The target is a DUF5615 family PIN-like protein from Bdellovibrio.

Here is its sequence: MTSAHSGAARGKPSLLFFVDENLLGLVKRLRMMGIDSSTLPGASDDAVLEVAIQENRIILTKDRKFFERLPDGRGYFVKAEDAKDQLLEVLEQFPLQEYDDALSRCFQCNTPIQAIEKDEVKERVDAKTYSLYEQFYECPTCLRIYWEGSHFDKMVKEVEKVRKELLK

And here is the starting minibinder: MTRYQRRKRFIEFFNAHREEIIAGYEEGGEAYAEELRAGMNEEQRQIFDGRMVLVRRLAVVRRVERRKRQ

The two are predicted to dock like this:
Amino acid sequence: MTSAHSGAARGKPSLLFFVDENLLGLVKRLRMMGIDSSTLPGASDDAVLEVAIQENRIILTKDRKFFERLPDGRGYFVKAEDAKDQLLEVLEQFPLQEYDDALSRCFQCNTPIQAIEKDEVKERVDAKTYSLYEQFYECPTCLRIYWEGSHFDKMVKEVEKVRKELLK
Amino acid sequence: MTRYQRRKRFIEFFNAHREEIIAGYEEGGEAYAEELRAGMNEEQRQIFDGRMVLVRRLAVVRRVERRKRQ
Repeated sequence: MTSAHSGAARGKPSLLFFVDENLLGLVKRLRMMGIDSSTLPGASDDAVLEVAIQENRIILTKDRKFFERLPDGRGYFVKAEDAKDQLLEVLEQFPLQEYDDALSRCFQCNTPIQAIEKDEVKERVDAKTYSLYEQFYECPTCLRIYWEGSHFDKMVKEVEKVRKELLK
Repeated sequence: MTRYQRRKRFIEFFNAHREEIIAGYEEGGEAYAEELRAGMNEEQRQIFDGRMVLVRRLAVVRRVERRKRQ
């Protein structure tokens, strides 16, 4: 835990990020790690700052001029260019004590996803997907469906690699 | 009506009334949001809570924009 986060977390610090729109690959990876990460494309820098303060979020940005205007502890200037390196950079800077389960958040809207009965998705996924998979999840905000396929397996492996690197 | 049809219909209702909800939130804040939420069942509240995140942010954006015009 860095001094930049000096929140009153009780044993499990809960870091909340606001990710600048030029880091969309990073925001999806943070959400994949189960980290609450928001974005507001098209909003002015002043609006982003005010939202971040209201929601107690740390702003992640590659915009140096915007970063230089941020109050102490409110922002972090992301240096890496690749989204995988950006994720590692942020997690090393803001070491979290615990993460939610991997792939526990909607990549599109940040809402925690929930298990859904297979029979509920029959007409909402293609027939091949329905016949091949048994475990399905739904975002309650946008109704997007997720499932545990090869796509999911690759994401789980990527998250585990990151977690192992952070434990070193 | 299926669970999916009920949820989709509520999302469509929210989207159709989004401007009214933003305006009401700008005026009444969280008390307004609580009043709306109180009239909803658990399924609707789950959707509502997720969608109110953007409403709250848009209220901030509009307030910031008004402040800049002054």

Every structure and outcome we discuss comes from computational prediction, and none from an experiment.

Our first candidate is Arg3→Asp + Tyr4→Asp + Arg57→Lys + Val61→Ala. On the binder's first helix, Arg3 pairs with target Glu138 near the positive Arg124, and Tyr4 lies against target Arg124 and Leu143. On the third helix, Val61 rests on target Ala47. Binder Arg57 hydrogen-bonds to the target's Ser38, covers its Leu40 and Val51, and pairs with its Glu55, close to the target's own Arg57.

Carrying these four changes, the binder is predicted to bind like its parent, the best design so far, so we keep the starting sequence. Asp3 has no steady partner, Asp4 pairs with target Arg124, Lys57 repeats the arginine's contacts, and Ala61 only grazes the surface. Elsewhere, packing increases while salt bridges to target Glu50 disappear, so gains and losses may cancel.

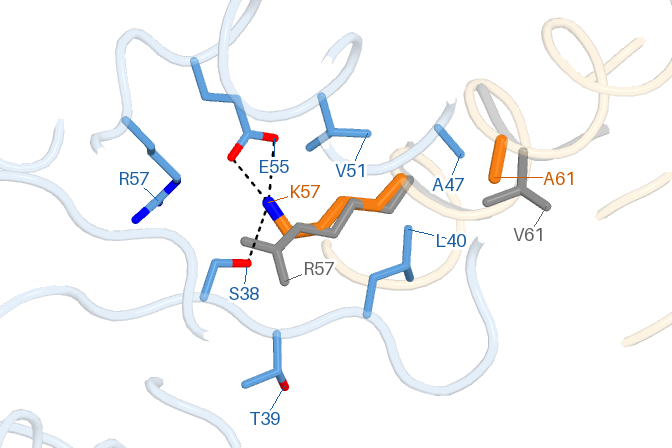
Arg57→Lys and Val61→Ala, with old side chains in gray, new ones in orange, and target residues including Ser38, Ala47 and Glu55 in blue. In every panel, a dashed line is a polar contact in that particular model; the discussion ignores those that don't recur across predictions.

Now take Ile47→Thr, on the third helix, where the isoleucine just brushes target Pro140. This variant's affinity for the target is estimated to be higher than the parent's. Thr47 makes a hydrogen bond to the backbone of Pro140. Threonine keeps a branched shape but adds a hydroxyl, which probably turns a marginal contact into a specific one. This design becomes the parent.

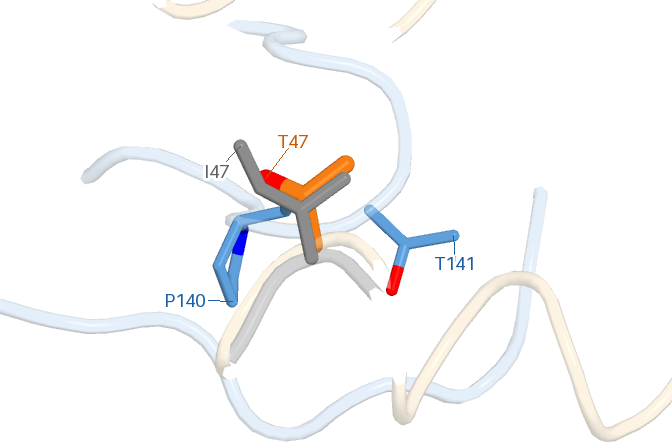
Ile47→Thr beside target Pro140 and Thr141.

Next comes Arg7→Leu + Lys8→Arg + Arg57→Gln + Val60→Ile. In this parent's first helix, Arg7 pairs with target Glu138 and leans on Pro140 and Leu143, while Lys8 scarcely reaches that leucine. Binder Arg57 still meets target Ser38, Val51 and Glu55, near the target's arginine, and Val60 sits on target Glu50 and Val51.

Owing to this set of changes, the modelled complex strengthens, and all four carry forward. Leu7 keeps the contact with target Leu143, and Arg8 stays peripheral. Gln57 hydrogen-bonds to target Ser38 and Glu55 and lies over Leu40 and Val51, while Ile60 extends to target Gln54. Removing a repulsion between positive charges and filling more space could both help, but we cannot credit any one change.

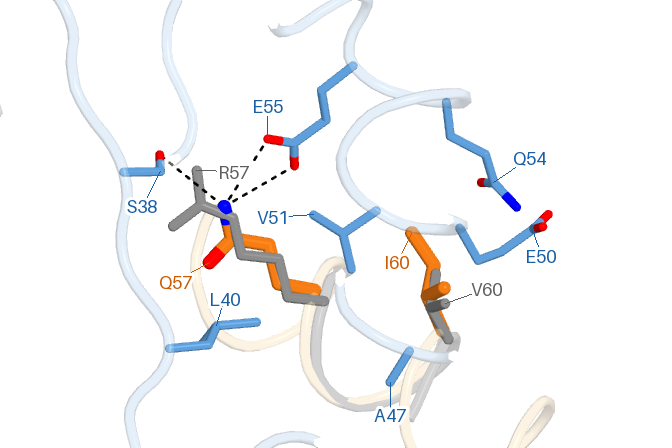
Arg57→Gln and Val60→Ile with target Ser38, Leu40, Glu50, Val51, Gln54 and Glu55.

Consider Arg3→Ser + Gln46→Phe + Gly50→Gln + Glu65→Asp. Binder Arg3 now forms salt bridges with target Glu120 and Glu138. Along the third helix, Gln46 hydrogen-bonds to target Gln114 and rests on Pro140, Gly50 skims target Thr141, and Glu65 hydrogen-bonds to target Ser44.

Carrying this combination, the binder is expected to bind worse than the parent, and we set it aside. Ser3 has no lasting contact, Phe46 keeps only target Pro140, Gln50 meets target Thr111, and Asp65 hardly reaches Ser44. The combined loss of polar contacts may outweigh the new packing, though each change's share is unknown.

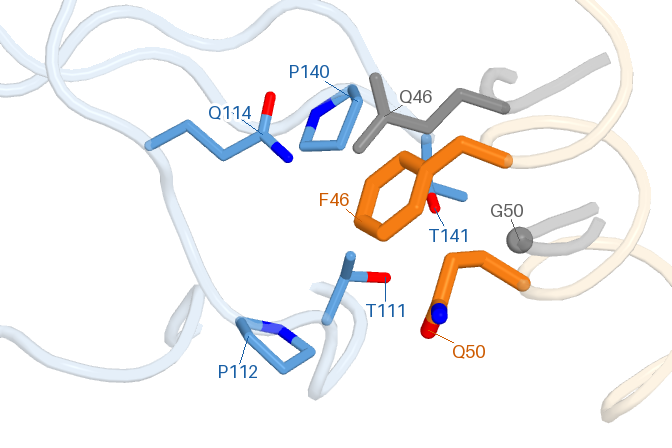
Gln46→Phe and Gly50→Gln near target Thr111, Gln114, Pro140 and Thr141.

What about Gly50→Thr? The binder's glycine, with no side chain, makes only glancing contact with target Thr141. The variant's estimated affinity is close to that of the parent, which we keep. Thr50 fits against target Thr111 and Pro140 and hydrogen-bonds to Thr141, and binder Arg51 also settles against Thr141. The contacts do not explain why these additions bring no gain.

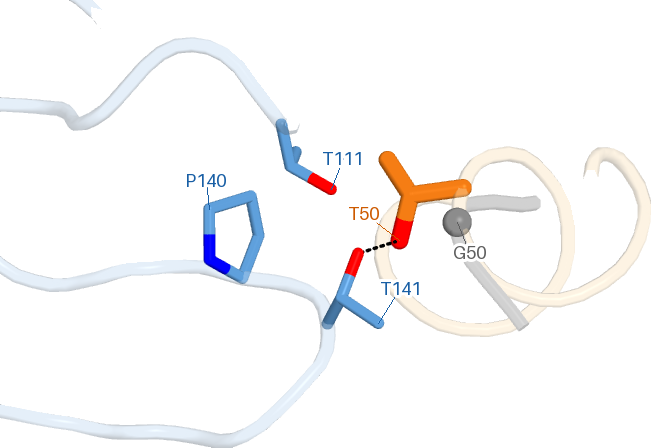
Gly50→Thr with target Thr111, Pro140 and Thr141.

One residue along, Arg51→Leu replaces a binder arginine that hydrogen-bonds to the backbone of target Thr141. With this change, the complex is predicted to hold together as before, and the parent stays. Leu51 gives up the bond and lies against Thr141 instead. Perhaps the packing compensates, or perhaps the bond contributes little.

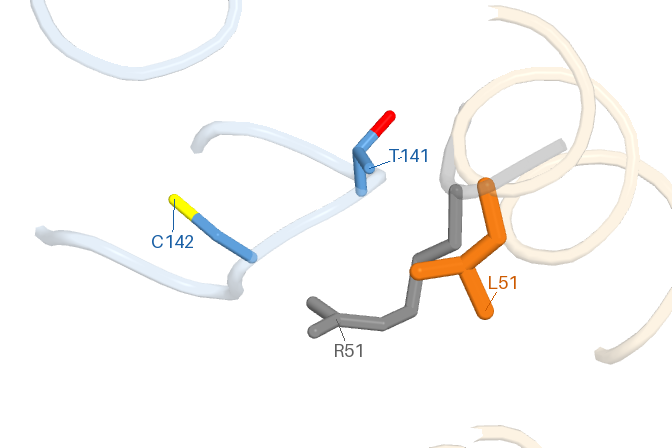
Arg51→Leu next to target Thr141 and Cys142.

We turn to Tyr4→Phe + Ile11→Glu + Gly50→Ala + Ile60→Leu. On the first helix, Tyr4 and Ile11 both press on target Leu143, with Tyr4 also against Arg124. Gly50 lies at the edge of target Thr141, and Ile60 covers target Glu50, Val51 and Gln54.

Carrying these changes, the binder is computed to bind less well than the parent, so none is kept. Phe4 and Leu60 retain the same partners, and Ala50 makes only faint contacts. Glu11 largely loses hold of target Leu143, and binder Gln46 no longer rests on target Pro140. Putting a charge where a hydrophobic side chain met a leucine is a plausible cause, but that change is not isolated.

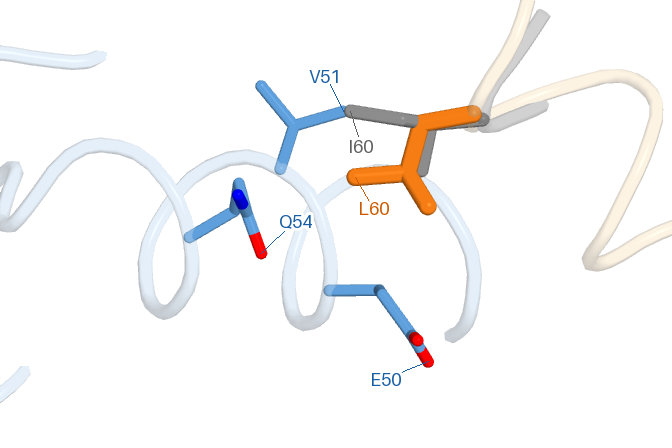
Ile60→Leu against target Glu50, Val51 and Gln54.

Here is Glu65→Asp by itself, at the binder glutamate that hydrogen-bonds to target Ser44. This variant's affinity is estimated to be near the parent's, and it is not adopted. Aspartate, one carbon shorter, only grazes Ser44. That bond therefore seems dispensable, and its loss alone is unlikely to explain the weaker prediction for the earlier combination containing Asp65.

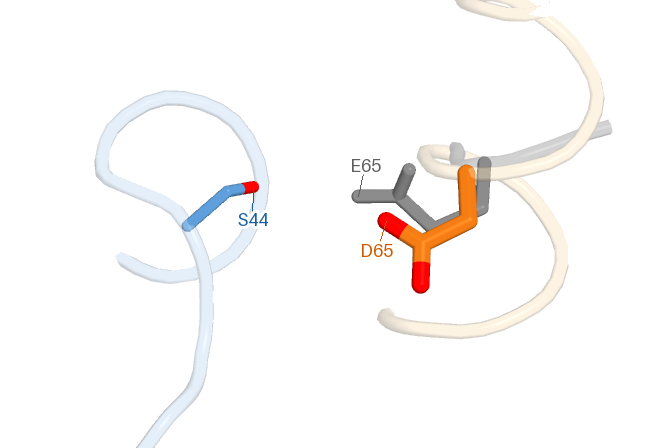
Glu65→Asp beside target Ser44.

Nearby on the third helix, Arg63→Lys alters a residue that forms a salt bridge with target Glu50. After this swap, the modelled complex stays as stable as before, and we retain the parent. Lys63 is still positive but finds no consistent partner. The bridge probably adds little, as is common where water competes for charged groups.

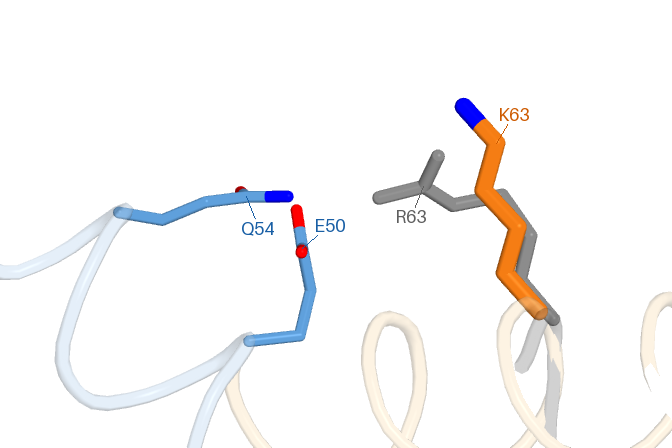
Arg63→Lys with target Glu50 and Gln54.

With Arg51→Lys, we return to the binder's hydrogen bond to the backbone of target Thr141. Carrying lysine here, the binder is predicted to bind much like the parent, which stays in place. Lys51 rests against Thr141 without the bond, and binder Gln46 loses its bond to target Gln114. Together with the leucine result, this suggests that position 51 needs neither its hydrogen bond nor its charge.

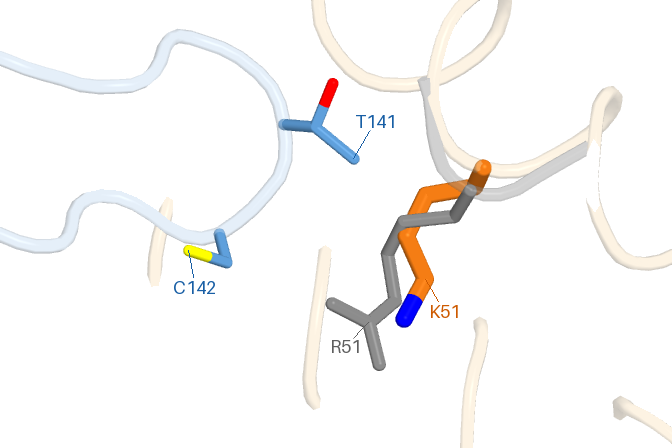
Arg51→Lys near target Thr141 and Cys142.

Now Leu54→Ile, in the middle of the third helix, where the leucine makes slight contact with target Leu40. The variant's computed affinity is about that of the parent, so leucine remains. Ile54 touches Leu40 just as lightly. Moving the branch point presumably matters little when neither side chain is closely engaged.

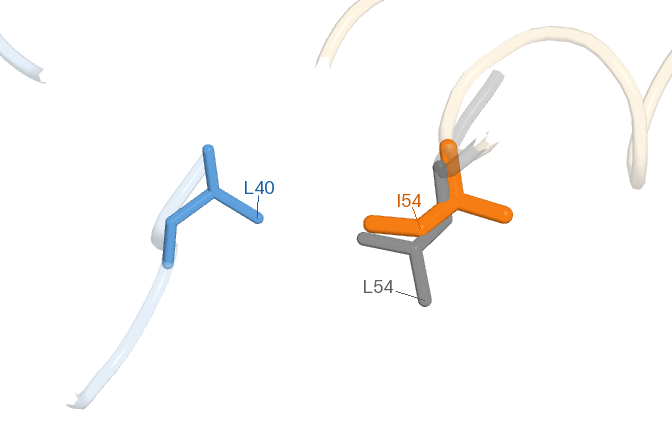
Leu54→Ile beside target Leu40.

Lys68→Glu reverses a charge near the binder's C-terminus, where the lysine brushes target Ser44 and Asp46. Following this reversal, the complex is expected to hold as before, and the parent is unchanged. Glu68 gains a hydrogen bond to Ser44 but sits near the negative Asp46, and binder Glu65 loses its own bond to that serine. It looks like one bond traded for another.

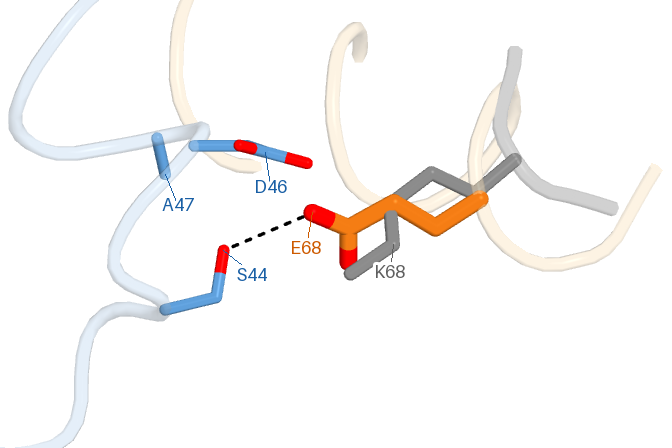
Lys68→Glu with target Ser44, Asp46 and Ala47.

Let's look at Gln46→Leu. The binder's glutamine hydrogen-bonds to target Gln114 and lies on Pro140. Carrying leucine instead, the binder matches the parent in predicted binding, and we do not take the change forward. Leu46 keeps the proline contact without the hydrogen bond, which suggests that packing is enough here.

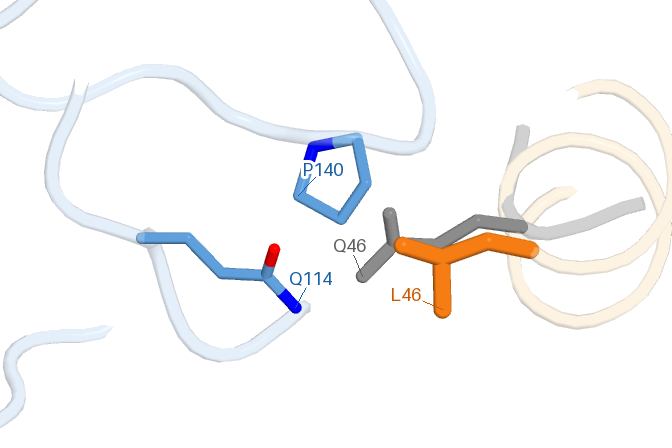
Gln46→Leu near target Gln114 and Pro140.

Gln46→Thr puts a shorter polar residue in place of that same glutamine, with its contacts to target Gln114 and Pro140. The threonine variant's affinity is estimated to be similar to the parent's, so glutamine stays. Thr46 also retains only Pro140. Apparently, quite different side chains can serve against this proline ring.

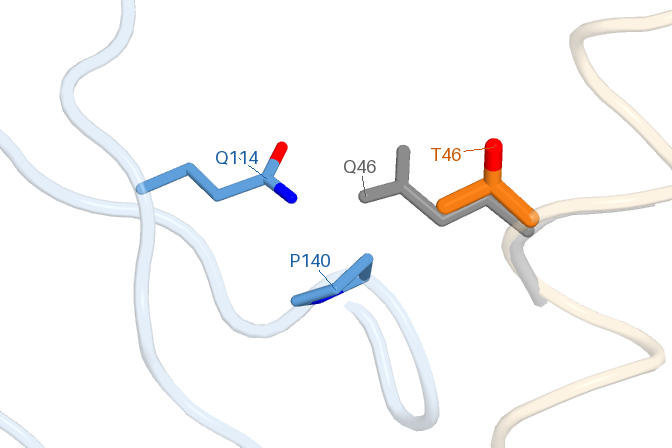
Gln46→Thr with target Gln114 and Pro140.

Another candidate combines Leu7→Met + Leu54→Val + Val61→Ala + Val64→Ile. Binder Leu7 sits against target Leu143, and Leu54 skims target Leu40. Val61 and Val64 share target Ala47, with Val64 also meeting target Asp46 and Glu50.

With these changes together, the predicted complex is about as strong as before, and we stay with the parent. Met7 and Ile64 preserve the existing contacts, Val54 remains marginal, and Ala61 loses most of its packing. Binder Leu58 now settles on target Leu40, as it does in our first candidate, which also has Ala61. That contact may offset the smaller side chain.

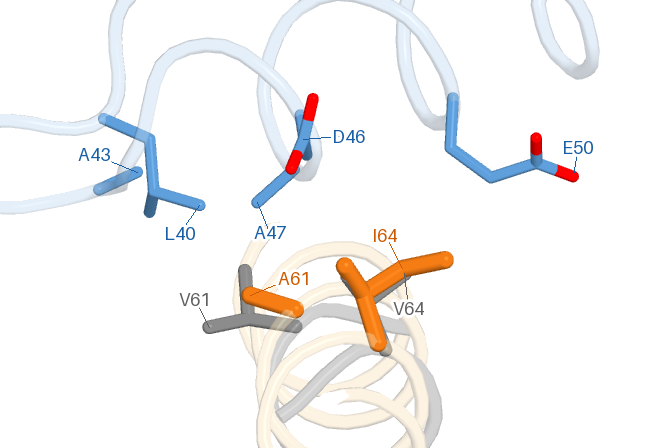
Val64→Ile and Val61→Ala among target Leu40, Asp46, Ala47 and Glu50.

Now consider Lys68→Asp, at the binder lysine that lightly touches target Ser44 and Asp46. Carrying aspartate, the binder is modelled as binding like the parent, and the change is not kept. Asp68 lies near the like-charged Asp46, and binder Glu65 loses its bond to Ser44 with nothing replacing it. Since both acidic replacements are tolerated, this end of the helix probably contributes little.

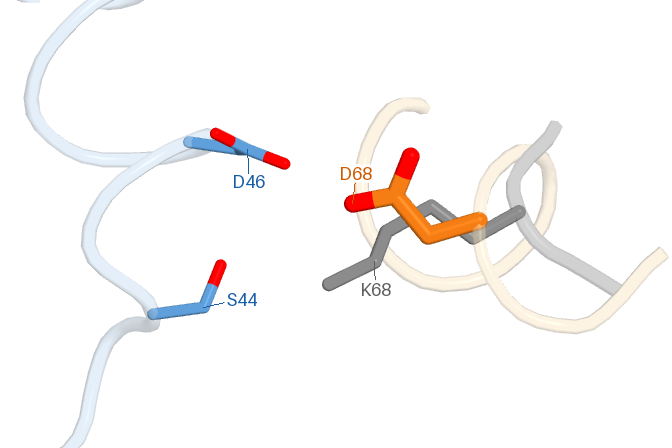
Lys68→Asp beside target Ser44 and Asp46.

The best design overall, then, carries Arg7→Leu + Lys8→Arg + Ile47→Thr + Arg57→Gln + Val60→Ile. It is predicted to bind far better than the starting design, and its interface is modelled with confidence.

Here is its sequence: MTRYQRLRRFIEFFNAHREEIIAGYEEGGEAYAEELRAGMNEEQRQTFDGRMVLVRQLAIVRRVERRKRQ

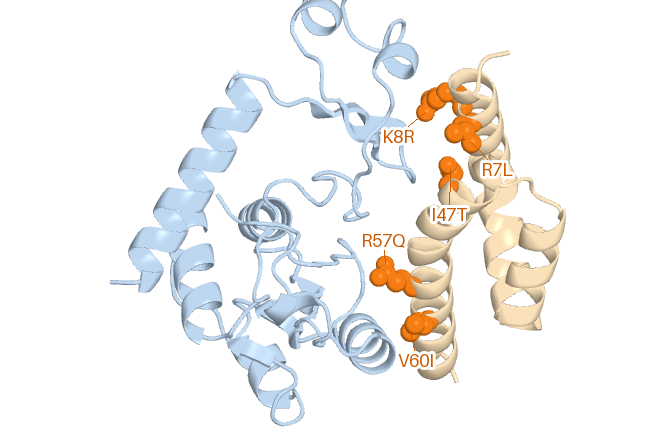
The whole final complex, with the target in pale blue, the binder in pale orange, and side chains that differ from the start as orange spheres.

So what does this target want from a binder? Around its loop at Pro140, the predictions favor a small hydrogen-bond donor at binder position 47, where threonine is the only change that helps on its own. Next to that, they favor hydrophobic cover for target Leu143, supplied by binder Tyr4, Leu7 and Ile11. Along the target helix from Asp46 to Glu55, they favor neutral, polar Gln57 with branched hydrophobic residues at binder positions 60 and 64. Remember, though, that Leu7, Gln57 and Ile60 arrive together with Arg8, so the evidence supports them as a group.

Binder positions 46, 51, 54, 63, 65 and 68 tolerate the single changes tried, and extra contacts from Thr50 earn no predicted gain. What the predictions disfavor are two combinations: one that puts a charge at position 11, beside target Leu143, and one that strips polar contacts from binder Arg3, Gln46 and Glu65 at once. Both include other changes, so the causes are inferred, but both are patterns to avoid.